# Point changes in a nanobody designed against an Actinomycetota virulence factor domain-containing protein

Target sequence: MPRGSNEVIVIMWRDIPAQVNAQMGRERKQVQLNEKFQRAIDRAKRKAHIYTAEEDIAQWRRVSSPLVGDMAEAAQREADRLDNEYSRERLGKLAFAGGFEADINDDEFTNQELLDLEELEEN

Starting nanobody: EVQLVESGGGLVQPGGSLTLSCAASGFTQGIFIMAWYRQAPGKKRELVAYIQNGGWYSYMKSVKGRFTISRDNAKNSVYLQMNSLRAEDTAVYYCAADGDLSPLKYWGQGTLVTVSS

Backbone model:
Amino acid sequence: MPRGSNEVIVIMWRDIPAQVNAQMGRERKQVQLNEKFQRAIDRAKRKAHIYTAEEDIAQWRRVSSPLVGDMAEAAQREADRLDNEYSRERLGKLAFAGGFEADINDDEFTNQELLDLEELEEN
Amino acid sequence: EVQLVESGGGLVQPGGSLTLSCAASGFTQGIFIMAWYRQAPGKKRELVAYIQNGGWYSYMKSVKGRFTISRDNAKNSVYLQMNSLRAEDTAVYYCAADGDLSPLKYWGQGTLVTVSS
């Protein structure tokens, strides 16, 4: 990305959102996401057997979109959208699959894995 | 101007302890990742540990259980508590921070850790 681009950036660990940044010129605004995202990433790391710093740091990626309007408001809108799109149930399935959406298989949850989903307590 | 300044290196006996510190300045907002790398003479630079601004962290295998990374987001500082030091830990330790996530963009000058008996 060119230096000084105006964009909204979602930082992901594999396919799990972690943080929203907005960038305008040289300025950035960061919005942390709900704790459910952090918990899902922690579980995904364990399920995927990501044990070393080198393996772990390689999983971060960014997803960019154009910034529209006020920087702080754009960042918050994206954070709210992600919070709504990623239910606790979906995050549980992602975490169990090791963090990749493509690896989710709804038909393979065992009793223990179903108990794990129930512990996330989706409303 | 972005600067990373390491401190805390030195000479220590095997089994000893050191704490490395790194202070970042010149960033406009919070720093997403802060990390420690090390490089011994004739060897490739290797990632020792990293910590993300929400508290996630990870270590290389050989230091797990002996080293502890931590950070103070208000001070833009990262620390590496090194315990049970071994000769193999002898290296220049570099602080690195924030960039295109991998690889990290900003680097300090390094601080030498020598473990010898």

The target is a virulence factor domain-containing protein from Actinomycetota, possibly a single domain of it, and the binder is a 117-residue nanobody. Nothing here is measured: all structures and effects on binding are computed predictions. Numbering is sequential along each chain and follows no antibody scheme.

The site spans helices and strands. In the starting model, binder Tyr50, in CDR2, hydrogen-bonds to target Asp56 and Trp60. From CDR1, Phe32 rests against target Ile11, Gln19 and Trp60, and Ile33 against target Ile57 and Trp60. Binder Asn53 hydrogen-bonds to target Gln19, and Asp100 of CDR3 forms a salt bridge with target Arg62.

Each mutant is made from, and compared with, the best design so far, called the parent sequence.

## Y50N

The short version for Y50N: likely much worse binding. Binder Tyr50 lies against target Asp56 and Ile57 while hydrogen-bonding to Asp56 and Trp60. Asparagine only grazes target Ala53, Asp56 and Ile57, and the binder shifts, bringing its Leu104 onto target Ile57. Although polar, asparagine is probably too short to replace either the ring or its hydroxyl. Tyrosine stays.

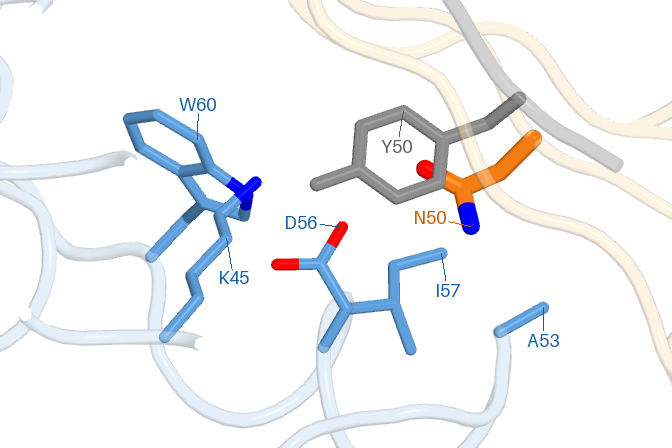
Y50N, with the old side chain in gray, the new one in orange, and target Lys45, Ala53, Asp56, Ile57 and Trp60 in blue. In every panel, a dashed line is a polar contact in that particular model; the text counts only contacts that most of the models share.

## D100S

D100S is predicted to render the binder less potent at binding the target. The salt bridge from binder Asp100 to target Arg62 gives way to a marginal contact. Small, neutral serine appears to offer nothing in exchange for the lost charge pair, and the change is dropped.

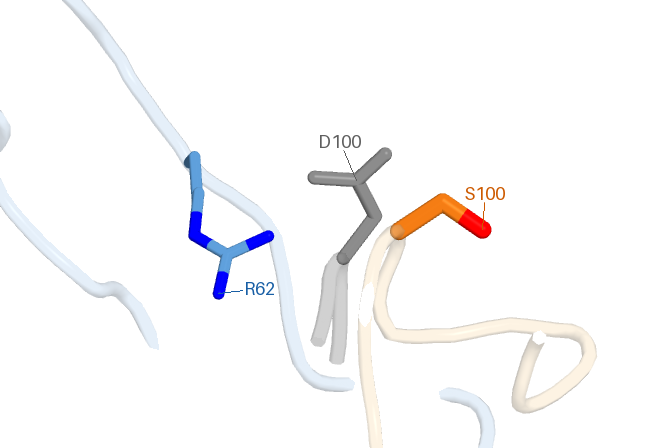
D100S beside target Arg62.

## I33V

The I33V mutant, modelled in complex with the target, is seemingly a much weaker binder. Binder Ile33 meets target Ile57 and Trp60, whereas valine, one carbon smaller, scarcely reaches Ile57 and loses Trp60. This hydrophobic patch is probably left underfilled, and a new hydrogen bond from binder Ser58 to target Asp56 does not compensate. Isoleucine is retained.

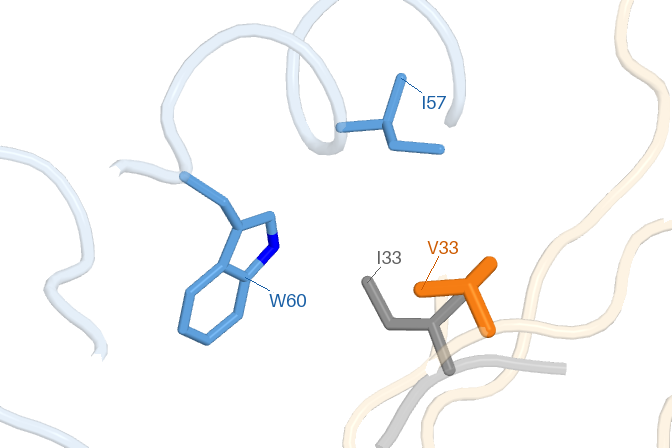
I33V with target Ile57 and Trp60.

## S102N

For S102N, the prediction is better binding. Neither residue at this CDR3 position holds a steady contact with the target, so the effect seems indirect, perhaps through loop shape. Binder Asp98 gains a salt bridge with target Arg62, binder Asp100 gains one with target Arg28, and binder Gln29 settles against target Gln30. Binder Leu101 meanwhile leaves target Trp60 and Arg61. This mutant becomes the parent sequence.

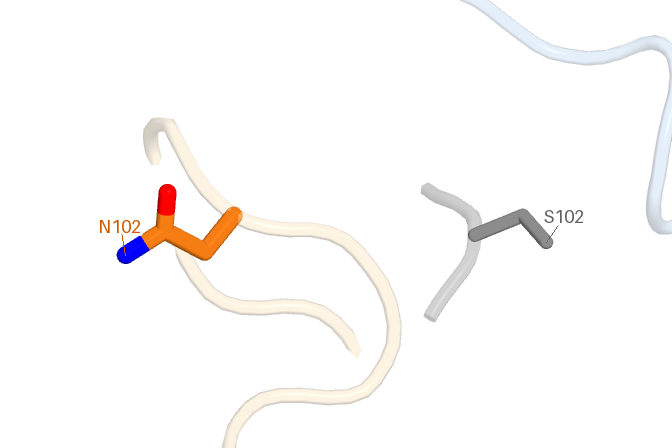
S102N, with the old binder laid onto the new pose and no target residue close enough to draw.

## I33L

I33L leaves the binder neither more nor less potent in predicted binding. Leucine keeps the contacts with target Ile57 and Trp60. Taken with valine, this suggests that hydrophobic bulk matters more here than where the side chain branches. The parent sequence keeps Ile33.

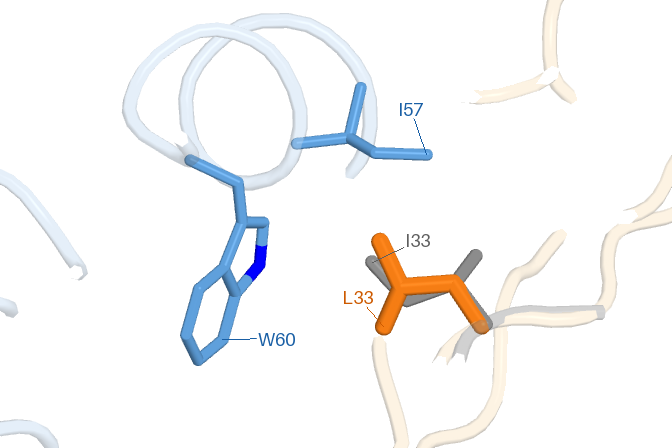
I33L with target Ile57 and Trp60.

## F32Y

Modelled with the target, the F32Y mutant appears to be a weaker binder. Binder Phe32 contacts target Ile11, Gln19 and Trp60, but tyrosine keeps only Ile11, and the pose shifts. Binder Tyr50 and Trp56 gain packing, while binder Gln29 and Gly30 lose target Gln30 and binder Asp98 loses target Arg62. The added hydroxyl may fit poorly in this largely nonpolar spot. The change is not kept.

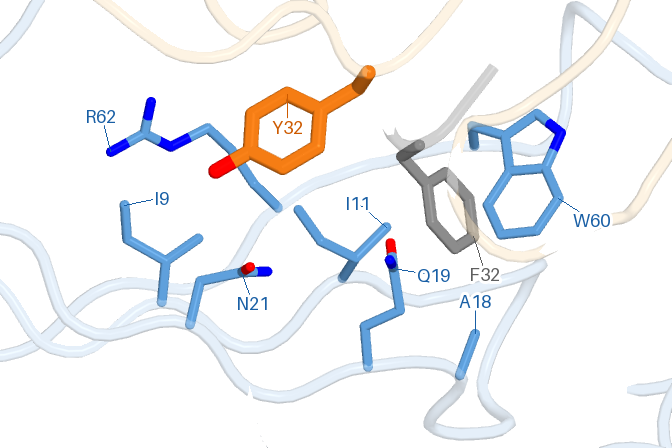
F32Y among target residues including Ile11, Gln19 and Trp60.

## Y59R

The short version for Y59R: likely no change in binding. Binder Tyr59 makes a backbone-to-backbone hydrogen bond with target Ala53, which Arg59 only brushes. That bond does not use the tyrosine ring, and its loss seems to cost little. The parent sequence stands.

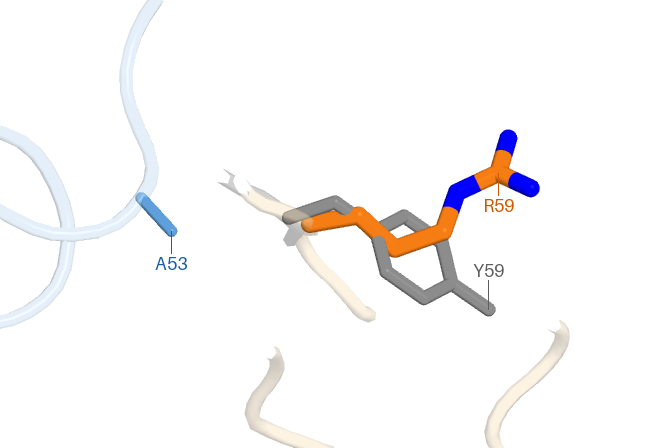
Y59R beside target Ala53.

## L101V

L101V is expected to make the binder neither more nor less potent at binding. Binder Leu101 sits against target Ile9 in the parent sequence, whereas valine meets target Ile11, Trp60 and Arg61. Binder Asp100 trades target Arg28 for Arg62, which binder Asp98 gives up. The backbone of binder Gly99 gains a hydrogen bond to target Asn21, and binder Leu104 leaves target Ile57. These CDR3 exchanges apparently cancel, and leucine stays.

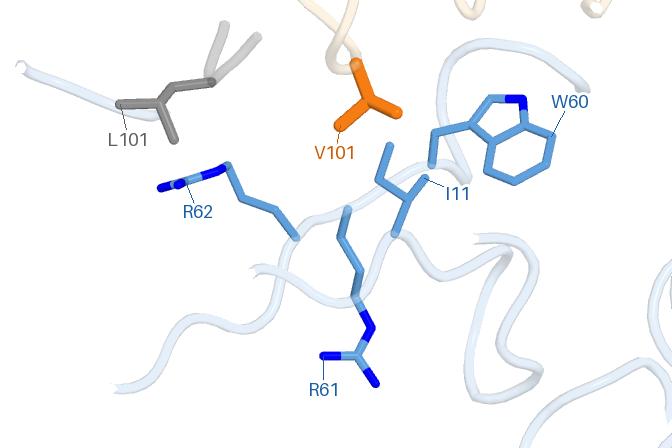
L101V with target Ile11, Trp60, Arg61 and Arg62, the old binder laid onto the new pose.

## T28H

The modelled T28H mutant is seemingly no different as a binder. Thr28, in CDR1, makes only glancing contact with target Arg28, and histidine finds no lasting partner, as fits a peripheral position. Binder Ser58 gains a hydrogen bond to target Asp56 without evident benefit. The change is not carried forward.

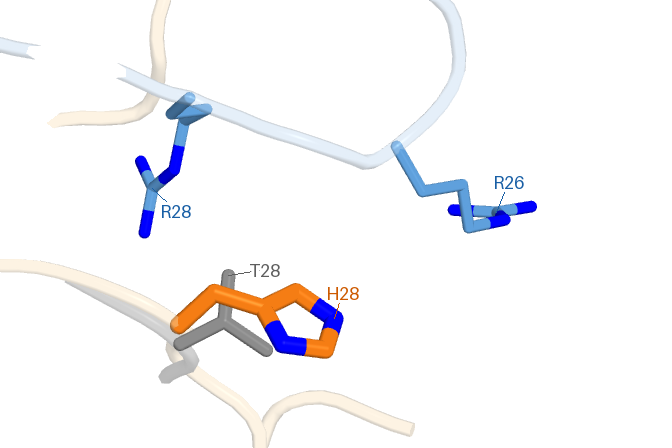
T28H near target Arg26 and Arg28.

## N53S

For N53S, the likely result is worse binding. Serine preserves the hydrogen bond from binder Asn53 to target Gln19, so that bond alone does not explain the outcome. Binder Gln29 loses target Gln30 and binder Gln52 loses target Trp60, although binder Ser58 gains a bond to target Asp56. The shorter side chain may seat the loops less well. Asparagine remains.

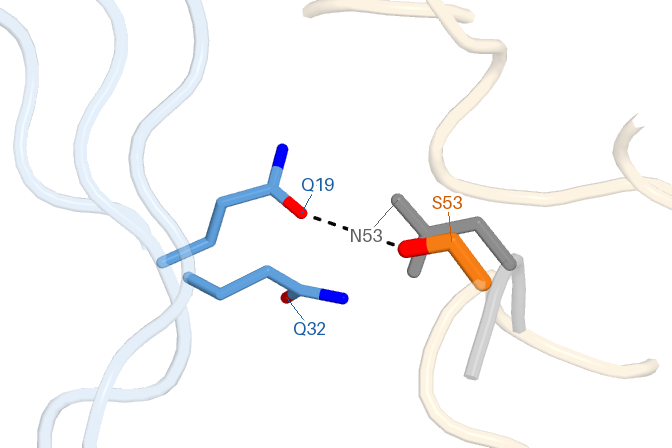
N53S with target Gln19 and Gln32.

## Y50E

Y50E is predicted to render the binder far less potent at binding the target. The tyrosine contacts with target Asp56, Ile57 and Trp60 disappear, and the binder adopts a different pose that leaves its Glu50 near the like-charged target Asp42. Removing the ring and bringing an acid toward target Asp56 plausibly both disfavor the original pose. The change is rejected.

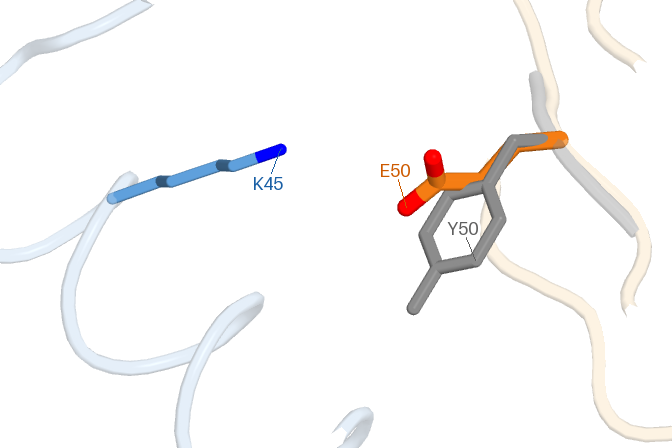
Y50E with target Lys45, the old binder laid onto the new pose.

## Q52R

The Q52R mutant, modelled in complex with the target, is seemingly a stronger binder. Gln52, in CDR2, hydrogen-bonds to target Gln38 and leans on target Trp60. Arginine keeps only the Trp60 contact, while binder Ser58 gains a hydrogen bond to target Asp56. That bond also appears in mutants that do not improve, so the contacts leave the gain unexplained. One possibility is that a long cationic side chain suits the tryptophan ring. The parent sequence is now Q52R+S102N.

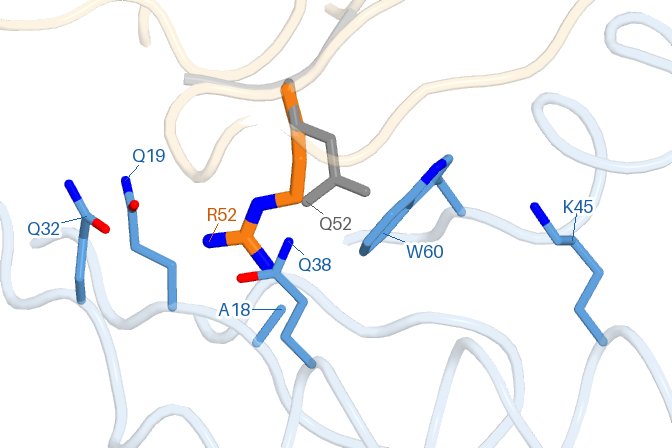
Q52R among target residues including Gln19, Gln38 and Trp60.

## P103E

The short version for P103E: likely worse binding. Pro103, in CDR3, lightly touches target Arg62, and glutamate makes no stable contact despite its complementary charge. The contacts say little here, but proline's restricted backbone may help hold the loop in shape. Proline is kept.

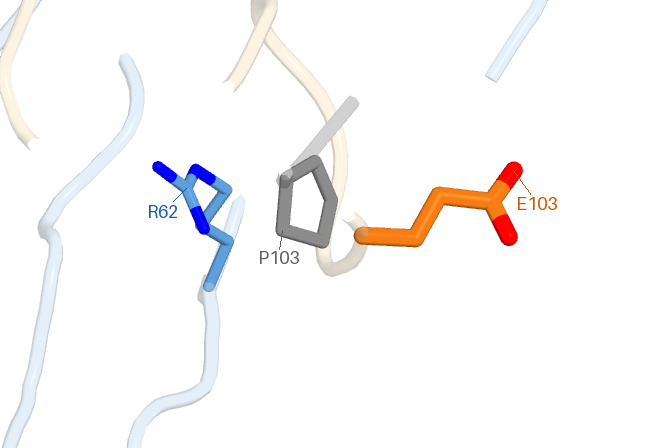
P103E near target Arg62.

## I31Y

I31Y makes the binder less potent in computed binding. Neither side chain at this CDR1 position engages the target steadily, yet binder Asp100 loses its packing against target Arg28, and binder Leu101 leaves target Gln23. The larger ring may disturb CDR3 indirectly. The change is dropped.

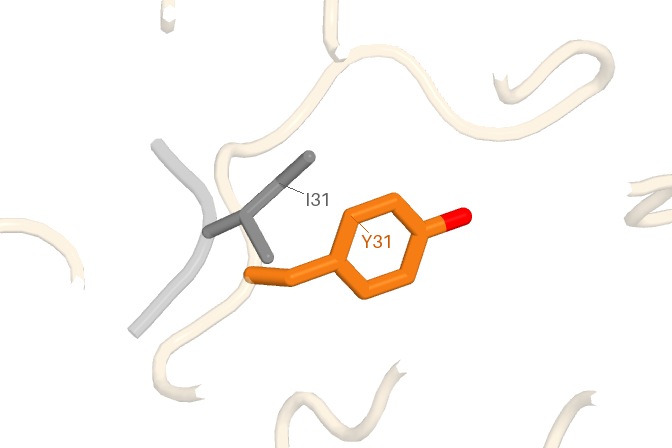
I31Y, with no target residue close enough to draw.

## Y50R

In the modelled complex, the Y50R mutant appears to be a much weaker binder. The nanobody docks differently, exchanging the contacts of its Tyr50 for an arginine hydrogen bond to target Gln38 and a salt bridge with target Asp42, close to the positive target Lys45. These polar contacts apparently cannot replace the fit of tyrosine at target Asp56, Ile57 and Trp60. The parent sequence is unchanged.

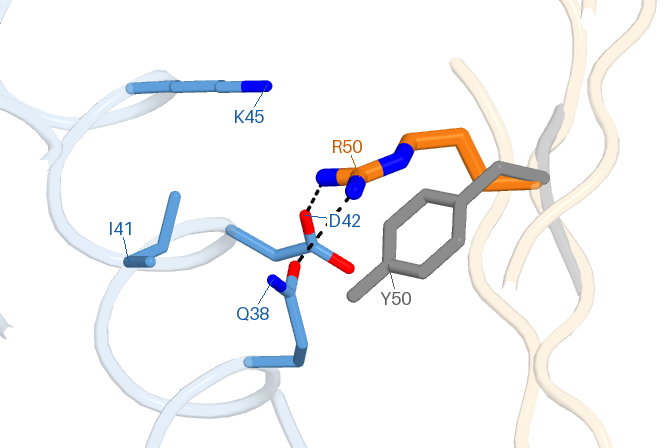
Y50R with target Gln38, Ile41, Asp42 and Lys45, the old binder laid onto the new pose.

## Y50I

For Y50I, the prediction is far worse binding. The mutant cannot be placed reliably on the target, so no new contacts can be described. Isoleucine lacks both the flat ring and the hydroxyl that bonds to target Asp56 and Trp60, suggesting that hydrophobicity alone is insufficient. Tyrosine is retained.

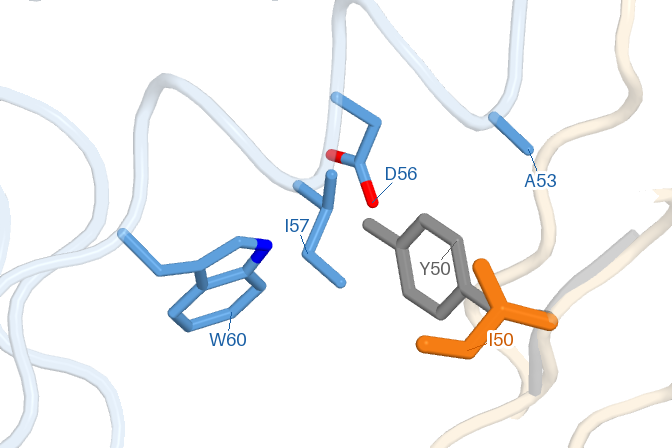
Y50I with target Ala53, Asp56, Ile57 and Trp60.

## D100L

D100L is predicted to leave the binder about as potent at binding as before. The salt bridge from binder Asp100 to target Arg28 is lost, but leucine lies across target Asn21, Gln23, Arg28 and Gln30. Its backbone hydrogen-bonds to target Asn21 and Arg62, and that of binder Gly99 also bonds to Arg62. These gains may offset the lost charge as serine, in an earlier parent sequence, does not. Aspartate stays.

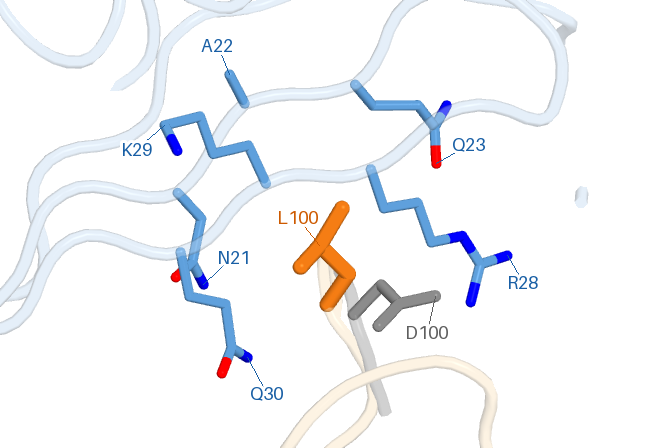
D100L among target residues including Asn21, Gln23, Arg28 and Gln30.

## G54N

The G54N mutant, modelled with the target, seems no different as a binder. Gly54, in CDR2, has no persistent target contact, and asparagine merely skims target Gln32 and Gln38. There appears to be room for this side chain but little for it to gain. The change is not adopted.

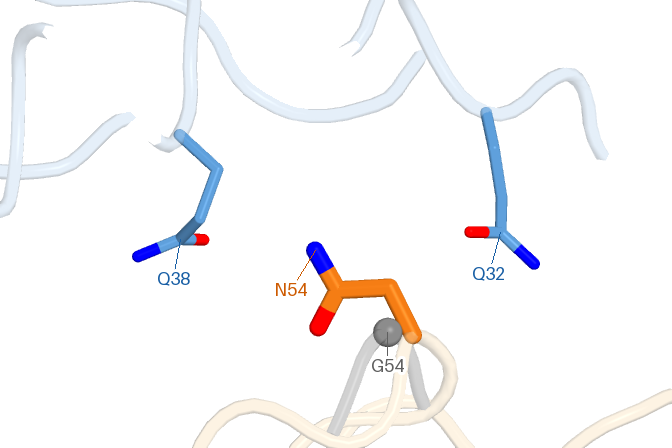
G54N near target Gln32 and Gln38.

## N53G

The short version for N53G: likely much worse binding. Glycine loses the hydrogen bond from binder Asn53 to target Gln19, forms no steady replacement, and the binder takes a different pose. Serine keeps that bond and costs less, which suggests that the bond helps position CDR2, although glycine's flexibility may also contribute. Asparagine is kept.

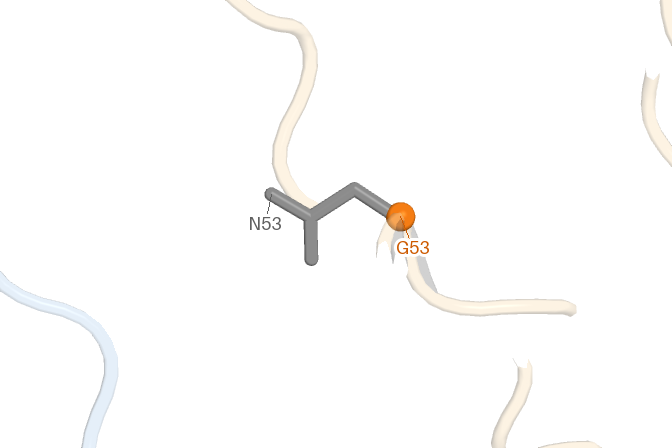
N53G, with the old binder laid onto the new pose and no target residue close enough to draw.

## The resulting design

The best design overall is Q52R+S102N: EVQLVESGGGLVQPGGSLTLSCAASGFTQGIFIMAWYRQAPGKKRELVAYIRNGGWYSYMKSVKGRFTISRDNAKNSVYLQMNSLRAEDTAVYYCAADGDLNPLKYWGQGTLVTVSS

It is predicted to bind far better than the starting nanobody, and its interface is modelled with confidence.

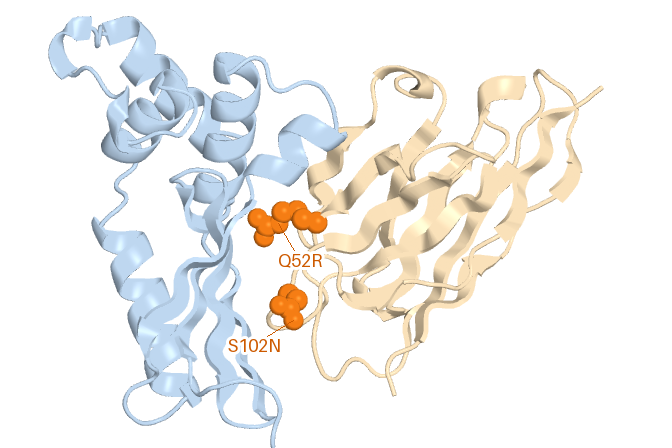
The whole Q52R+S102N complex, with the target in pale blue, the binder in pale orange and the changed side chains as orange spheres.

## What this target wants from a binder

The predictions favor an interface built around target Asp56, Ile57 and Trp60. Binder position 50 calls for tyrosine, which combines packing with hydrogen bonding. Position 33 suits isoleucine or leucine, position 32 prefers phenylalanine, and position 53 favors asparagine facing target Gln19. Binder Leu47, Trp56 and Ser58 also contact the helical part of the site, but their preferences are untested.

The predicted gains come from binder Arg52, against target Trp60, and binder Asn102, which seems to act through CDR3 shape. In that loop, Asp98 and Asp100 pair with target Arg62 and Arg28, respectively, although leucine at position 100 does about as well through other contacts. Binder positions 28, 54, 59 and 101 each tolerate the one substitution tried.

The predictions argue most strongly against asparagine, glutamate, arginine or isoleucine at binder position 50, valine at 33 and glycine at 53. They also disfavor tyrosine at 32 and serine at 53 or 100. Binder Ile31 and Pro103 deserve care too, since I31Y and P103E weaken predicted binding from positions with little or no target contact.